Designing a minibinder against a y4mF family transcriptional regulator

The target is a y4mF family transcriptional regulator from Chitinibacteraceae, or possibly one domain of it.

Target sequence: MIRKLSPVDEAGKKALAELGNRLRTLRIMRSDTMAQMAQRLQCSLSTYTALEKGVATTQLGLLVNALSILGALDSLSAVAPVPVESLVNNDAMRKRVRKMNPTIPTDKEIDF

Starting binder sequence: SPDDEEREERVEALEYIFDDAIERAKHNKDEERVREMLEAIAKEFRGLSEEEVKEVFKRLKREMPEDVEIVEKVEKEFLELLREVRQ

A model of the two together, with the target as the first chain:
Amino acid sequence: MIRKLSPVDEAGKKALAELGNRLRTLRIMRSDTMAQMAQRLQCSLSTYTALEKGVATTQLGLLVNALSILGALDSLSAVAPVPVESLVNNDAMRKRVRKMNPTIPTDKEIDF
Amino acid sequence: SPDDEEREERVEALEYIFDDAIERAKHNKDEERVREMLEAIAKEFRGLSEEEVKEVFKRLKREMPEDVEIVEKVEKEFLELLREVRQ
């Protein structure tokens, strides 16, 4: 039987392992056990262990819920940062600025 | 082989889980949380052989040479729990 293929390369494996280590650190800082985390996440101990070890097939929702329990959900804001220059140069957003320009809305908004 | 790789992954996962219980036993003296972890492992891994347990704890003793006494205490407690779960 062919060994199951990893969905990520070695650099990705390292990044996920480091993420898992940070999750473990946050849990230990709260004095939570792995069993308590698994119970709160409604998953098996094996499934939670895979998250902390950075297994690439871990569901994204499990990661998000674990971050929420650990008080670190806001850290997702730093993932995939969009460069400020790209935001300024995106004219697709100018439609929203024009729509917000009127100081006093006209009766047209009432006329659906 | 694929079977050896799967066995190795299982042993590494168990080593990871037991490491958490042992570190808690070392530093927090929170016997209730240690017991909670060992019970959860025993319930999830009912098919775990005594040979596999000894292999996991052999690795843990190698990684924690200053803590062998605590590691052996946790091993003994876990084997007793494993027998109880199988009853």

All structures and outcomes described here come from computation, not from laboratory measurement.

Following D20N, the complex shows greatly impaired predicted binding relative to the starting design. In that design, D20 on binder helix 1 forms salt bridges with target R24 and R27 and rests against target M34. Asparagine has nearly the same shape but no charge, and the variant cannot be placed reliably on the target. This suggests that the arginines need a negatively charged partner. The starting design remains the baseline, the best design so far and the one that receives the next mutation.

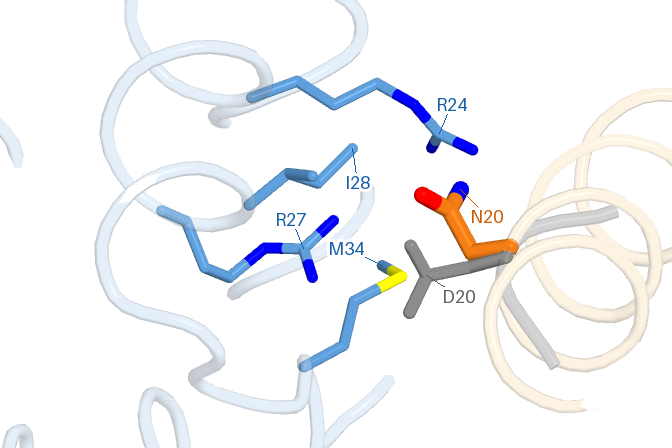
D20N overlaid on the baseline pose, with the old side chain in gray, the new one in orange, and target R24, R27, I28 and M34 in blue. Throughout, dashed lines are the polar contacts of just the one model drawn; the description keeps to bonds found in a majority of the models.

It seems from the prediction that the I17M variant binds the target more strongly than the baseline. On helix 1, the methionine lies against target M34, L45 and T49, just as the isoleucine does. Its longer, unbranched chain may fit this largely nonpolar patch better, although binder R24 loses its contact with target T33, and binder M37 those with target M34 and A35. I17M is carried forward.

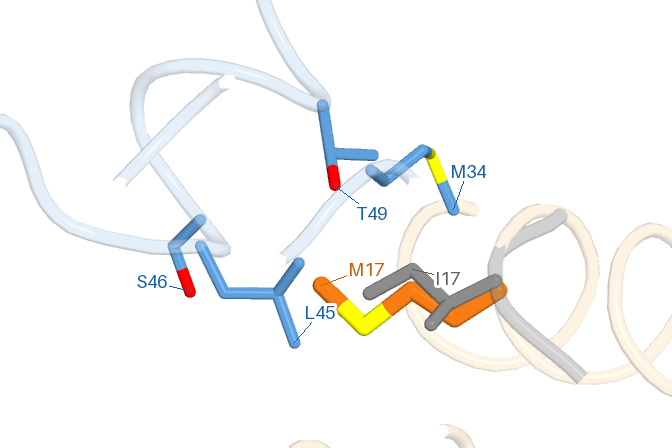
I17M with target M34, L45, S46 and T49.

With P2D+E5W in place, the binder is predicted to underperform the baseline. Both positions lie early in helix 1 and have no lasting target contact beforehand. D2 still has none, while W5 reaches target K4. Binder E12 gains a salt bridge to target K53 and binder Y16 a hydrogen bond to the backbone of target E52, but binder M17 loses target M34. The added contacts may not make up for that loss, and the pair is dropped.

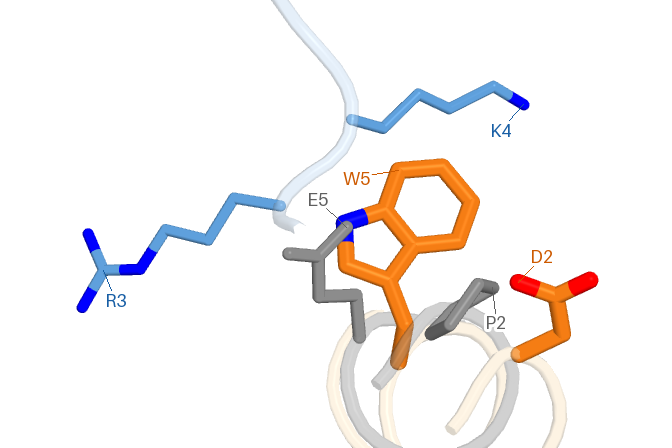
P2D+E5W with target R3 and K4.

Following E12P+D20S+F45R, modelled binding is severely impaired, and no dependable pose emerges. In the baseline, binder E12 only grazes target K53, and F45 on helix 2 only grazes target S46. Serine at position 20 removes the charge that pairs with the target arginines, which could be enough given D20N. Proline may also distort helix 1, and these effects cannot be separated.

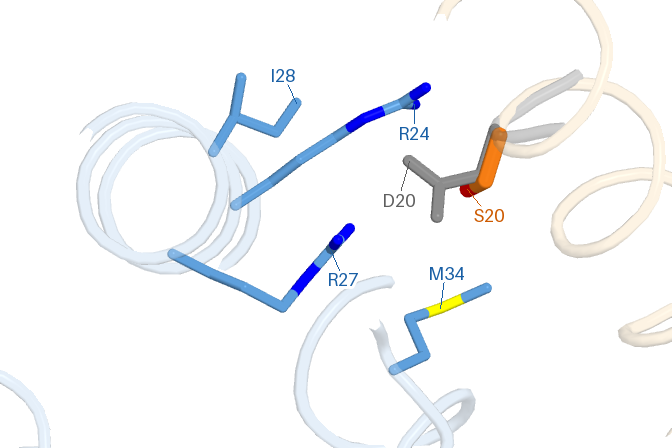
D20S overlaid on the baseline pose, with target R24, R27, I28 and M34.

The Y16P+I41W variant seems, by computation, to bind far less strongly than the baseline. Y16 on helix 1 ordinarily nestles among target R24, M34, T49, E52 and K53 and hydrogen bonds to E52, while I41 on helix 2 just brushes target L45. The variant's placement is uncertain. Proline removes the ring and tends to break helices, and tryptophan may be too bulky, so either could be responsible.

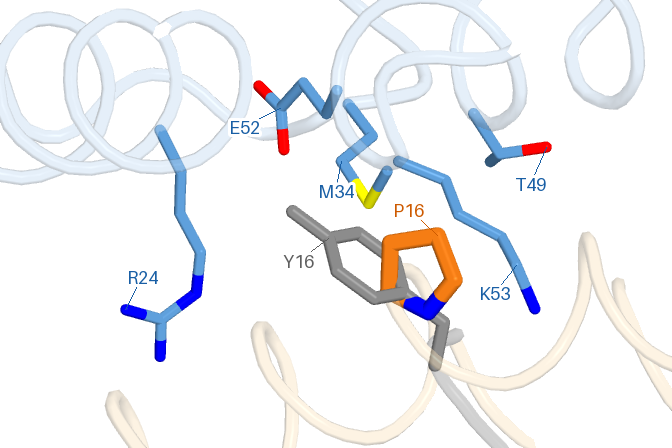
Y16P with target R24, M34, T49, E52 and K53.

With M17E in place, the binder is expected to fall far below the baseline. The methionine's contacts with target M34, L45 and T49 give way to a complex with no well-defined arrangement. A likely reason is the cost of stripping water from a carboxylate to bury it against a mostly nonpolar surface.

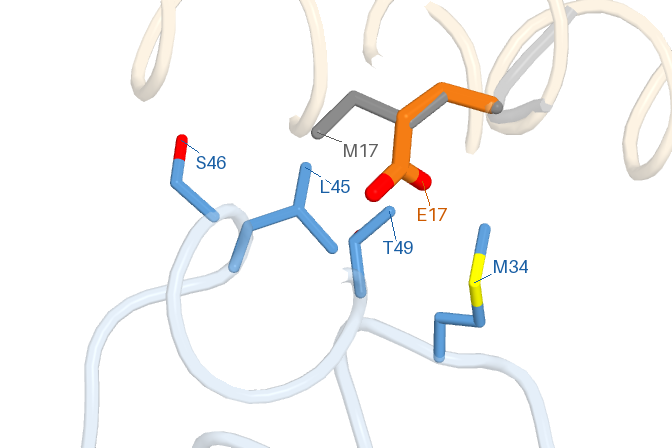
M17E overlaid on the baseline pose, with target M34, L45, S46 and T49.

Following A40M, the complex shows much poorer predicted binding. The alanine on helix 2 makes only glancing contact with target A35 and L45. Methionine presses against these and target Q39, and binder R24 regains target T33. The contacts do not explain the drop, though the gap between the proteins may suit only a small residue here.

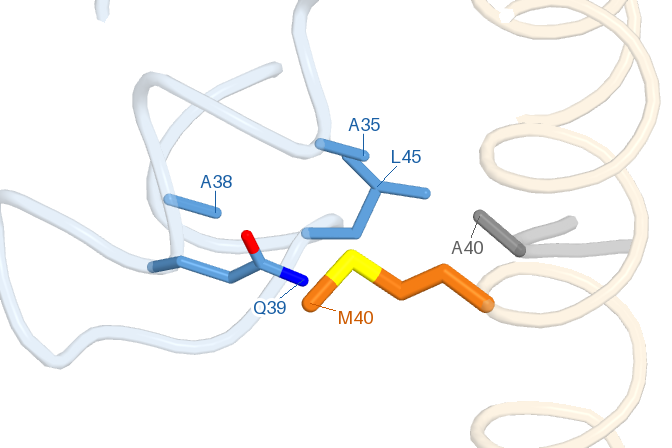
A40M with target A35, A38, Q39 and L45.

It seems that the E23D+R24M+R33Q variant binds about as strongly as the baseline in the model. On helix 1, position 23 exchanges a faint contact with target R24 for one with target I28, and position 24 trades a hydrogen bond to the backbone of target S31 for packing against target T33. On helix 2, Q33 picks up a bond to that backbone and stays against T33. Binder M37 shifts from target T33 to M34 and L45, while binder M17 loses target M34. Gains and losses may cancel, and the baseline still carries only I17M.

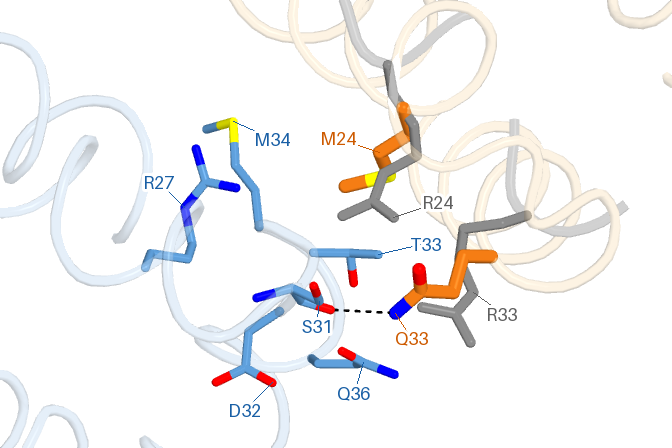
R24M+R33Q with target R27, S31, D32, T33, M34 and Q36.

With Y16R in place, the binder is predicted to underperform the baseline by a wide margin. No reliable pose replaces the one in which tyrosine spans target R24, M34, T49, E52 and K53. Arginine could in principle pair with E52, but it lacks the aromatic ring and would bring positive charge near target R24 and K53, which probably counts for more.

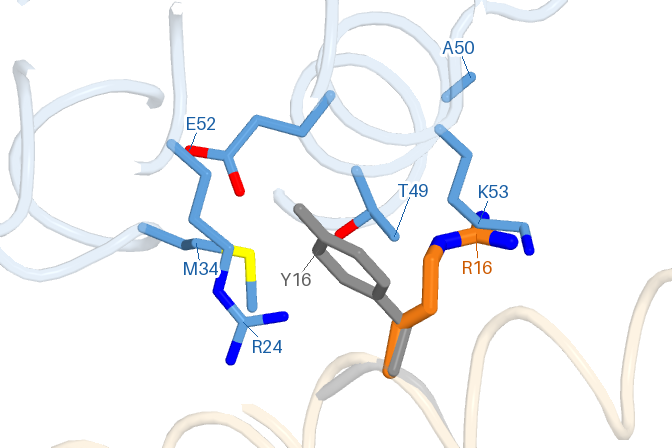
Y16R overlaid on the baseline pose, with target R24, M34, T49, A50, E52 and K53.

Following D19E+R33E, the complex shows improved predicted binding. The contacts offer no clear reason: on helix 1, the salt bridge from D19 to target R24 becomes a light touch from E19, and binder E33 lies against target T33 as the arginine does. Reversing the charge at position 33 may suit a target surface bearing R24 and R27, but neither mutation is tested alone. Both join I17M in the baseline.

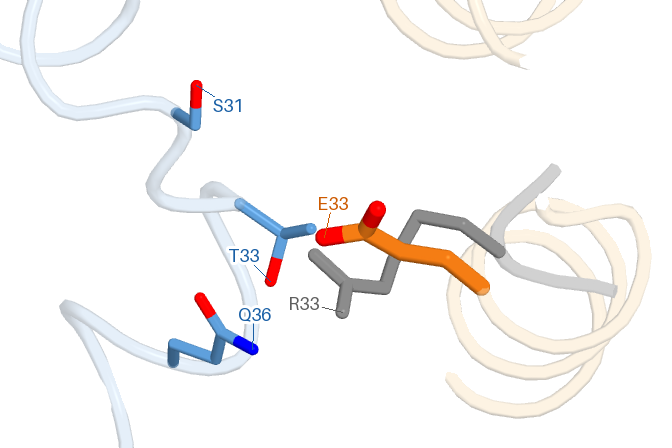
R33E with target S31, T33 and Q36.

The Y16L variant appears in the prediction to bind less strongly than this new baseline. Leucine still meets target R24 and T49, and its backbone hydrogen bonds to that arginine, but it no longer reaches target M34, E52 or K53. Binder D20 also loses its salt bridge to target R24, while binder E12 gains one to target K53. The smaller side chain probably covers too little of the site.

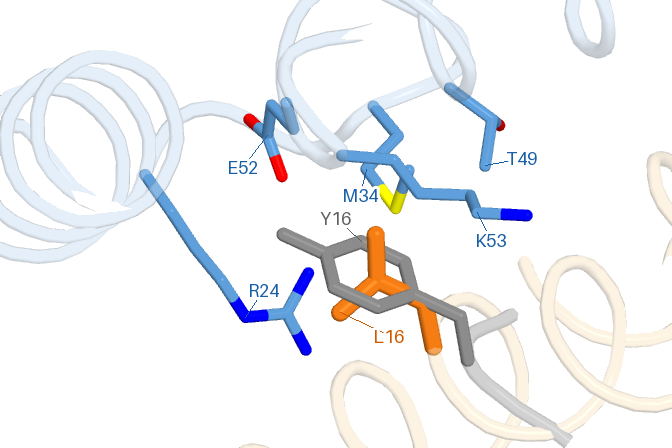
Y16L with target R24, M34, T49, E52 and K53.

With Y16H in place, the binder is computed to underperform the baseline. Histidine touches the same target residues as tyrosine, keeps a hydrogen bond to target E52 and adds hydrogen bonding to target R24, so the contacts alone do not account for the result. Tyrosine's larger, less polar ring may fill the site more snugly, and Y16 stays.

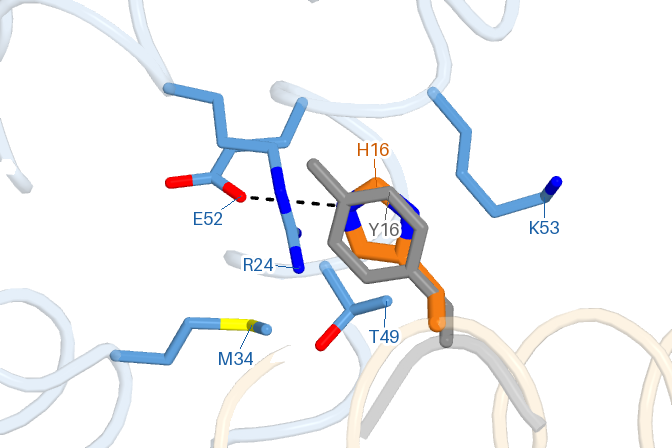
Y16H with target R24, M34, T49, E52 and K53.

Following R24M+M37N+F45Y, modelled binding improves over the baseline. Binder R24 hydrogen bonds to the backbone of target D32 but sits near the like charge of target R27, whereas the neutral M24 rests on target T33. On helix 2, N37 keeps the contact with T33 and adds packing and a hydrogen bond to the backbone at target A35. Binder Y45, like the phenylalanine, only skims target S46. Binder I41 now settles against target L45, and binder E44 shifts its packing from target S46 to S44.

Relief of repulsion and the new hydrogen bond are both plausible contributors. No mutation is isolated, however, and R24M also appears in the earlier variant that merely matches its baseline. All three are carried forward.

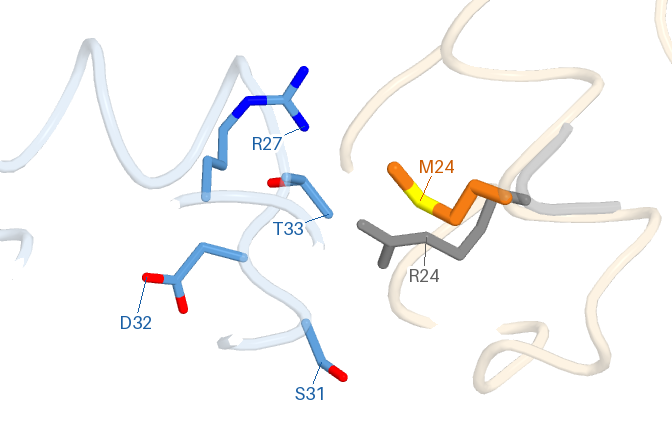
R24M with target R27, S31, D32 and T33.

It seems from the model that the E9A+E33K+V71I variant binds less strongly than the baseline. Binder positions 9 on helix 1 and 71 on helix 4 have no persistent target contact before or after. Binder E33 lightly touches target S31, T33 and Q36, while K33 leans on T33 and hydrogen bonds to the backbone of S31. Binder M17 also gains target S46. Since contacts are gained, the cause may instead be the binder's shift toward positive charge, though no single mutation can be blamed.

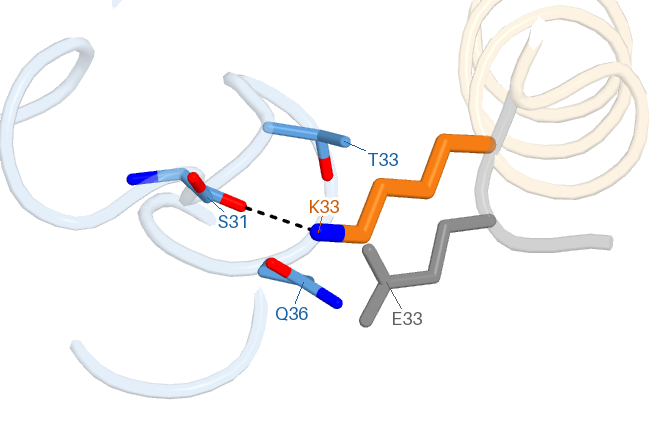
E33K with target S31, T33 and Q36.

With I41M in place, the binder is expected to fall short of the baseline. Both side chains sit against target L45, so the contacts leave the difference unexplained. The stiffer, branched isoleucine may simply fit this spot better.

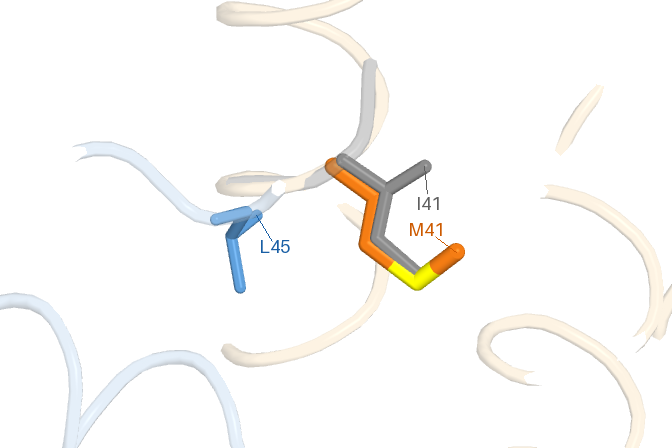
I41M with target L45.

Following M17S+E19V+I41D, the complex shows sharply impaired predicted binding and has no trustworthy pose. In the baseline, binder M17 covers target M34 and L45, binder I41 also meets L45, and binder E19 has no stable contact. Serine and aspartate would leave this nonpolar patch facing a small polar group and a charge, a likely cause, although the mutations are only tested together.

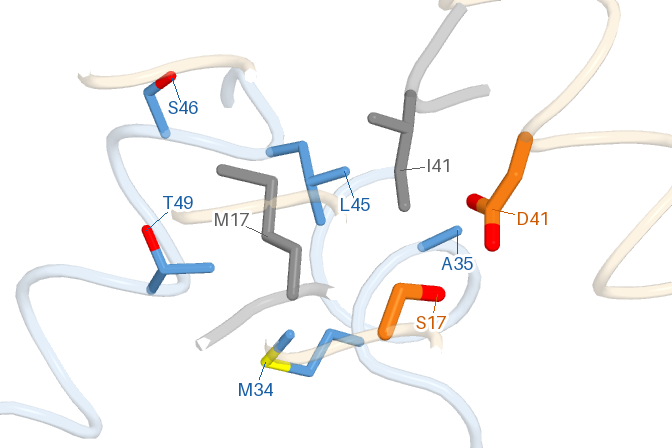
M17S+I41D with target M34, A35, L45, S46 and T49.

The best design overall is therefore I17M+D19E+R24M+R33E+M37N+F45Y. It is predicted to bind far better than the starting design, and its interface is modelled with confidence.

Final binder sequence: SPDDEEREERVEALEYMFEDAIEMAKHNKDEEEVRENLEAIAKEYRGLSEEEVKEVFKRLKREMPEDVEIVEKVEKEFLELLREVRQ

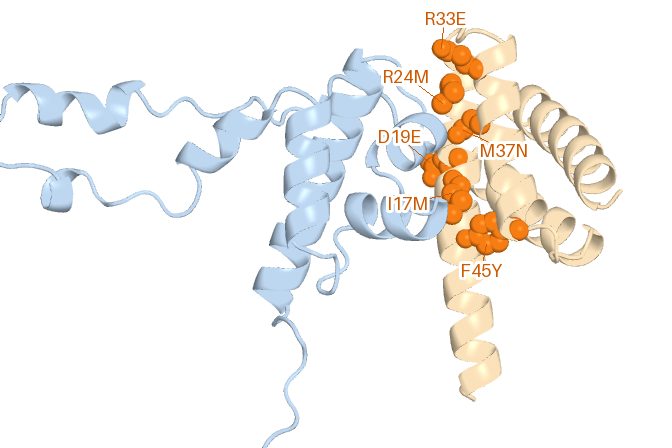
The whole final complex, with the target in pale blue, the binder in pale orange and the side chains that differ from the start as orange spheres.

The predictions favor an interface carried by binder positions 16, 17, 20 and 24 on helix 1 and 37, 41 and 44 on helix 2. Position 16 does best with tyrosine, which lies across target R24, M34, T49 and K53 and hydrogen bonds to target E52. Position 20 calls for a negative charge, here aspartate, facing target R24 and R27. The patch around target M34 and L45 prefers nonpolar partners of particular shapes, with methionine at binder position 17 and isoleucine at 41.

With less certainty, because they arrive in combinations, the predictions favor a neutral M24 against target T33, an N37 that bonds to the backbone of target A35, and an acidic residue at binder position 33. Binder E44 hydrogen bonds to target S46 and the backbone of target L45, but it is never varied.

The changes to avoid, by these predictions, are neutralizing binder D20, replacing Y16, enlarging A40 to methionine, and putting charge against the nonpolar patch. Prolines in helix 1 and added positive charge are also suspect. Extra contacts alone are no assurance of better predicted binding.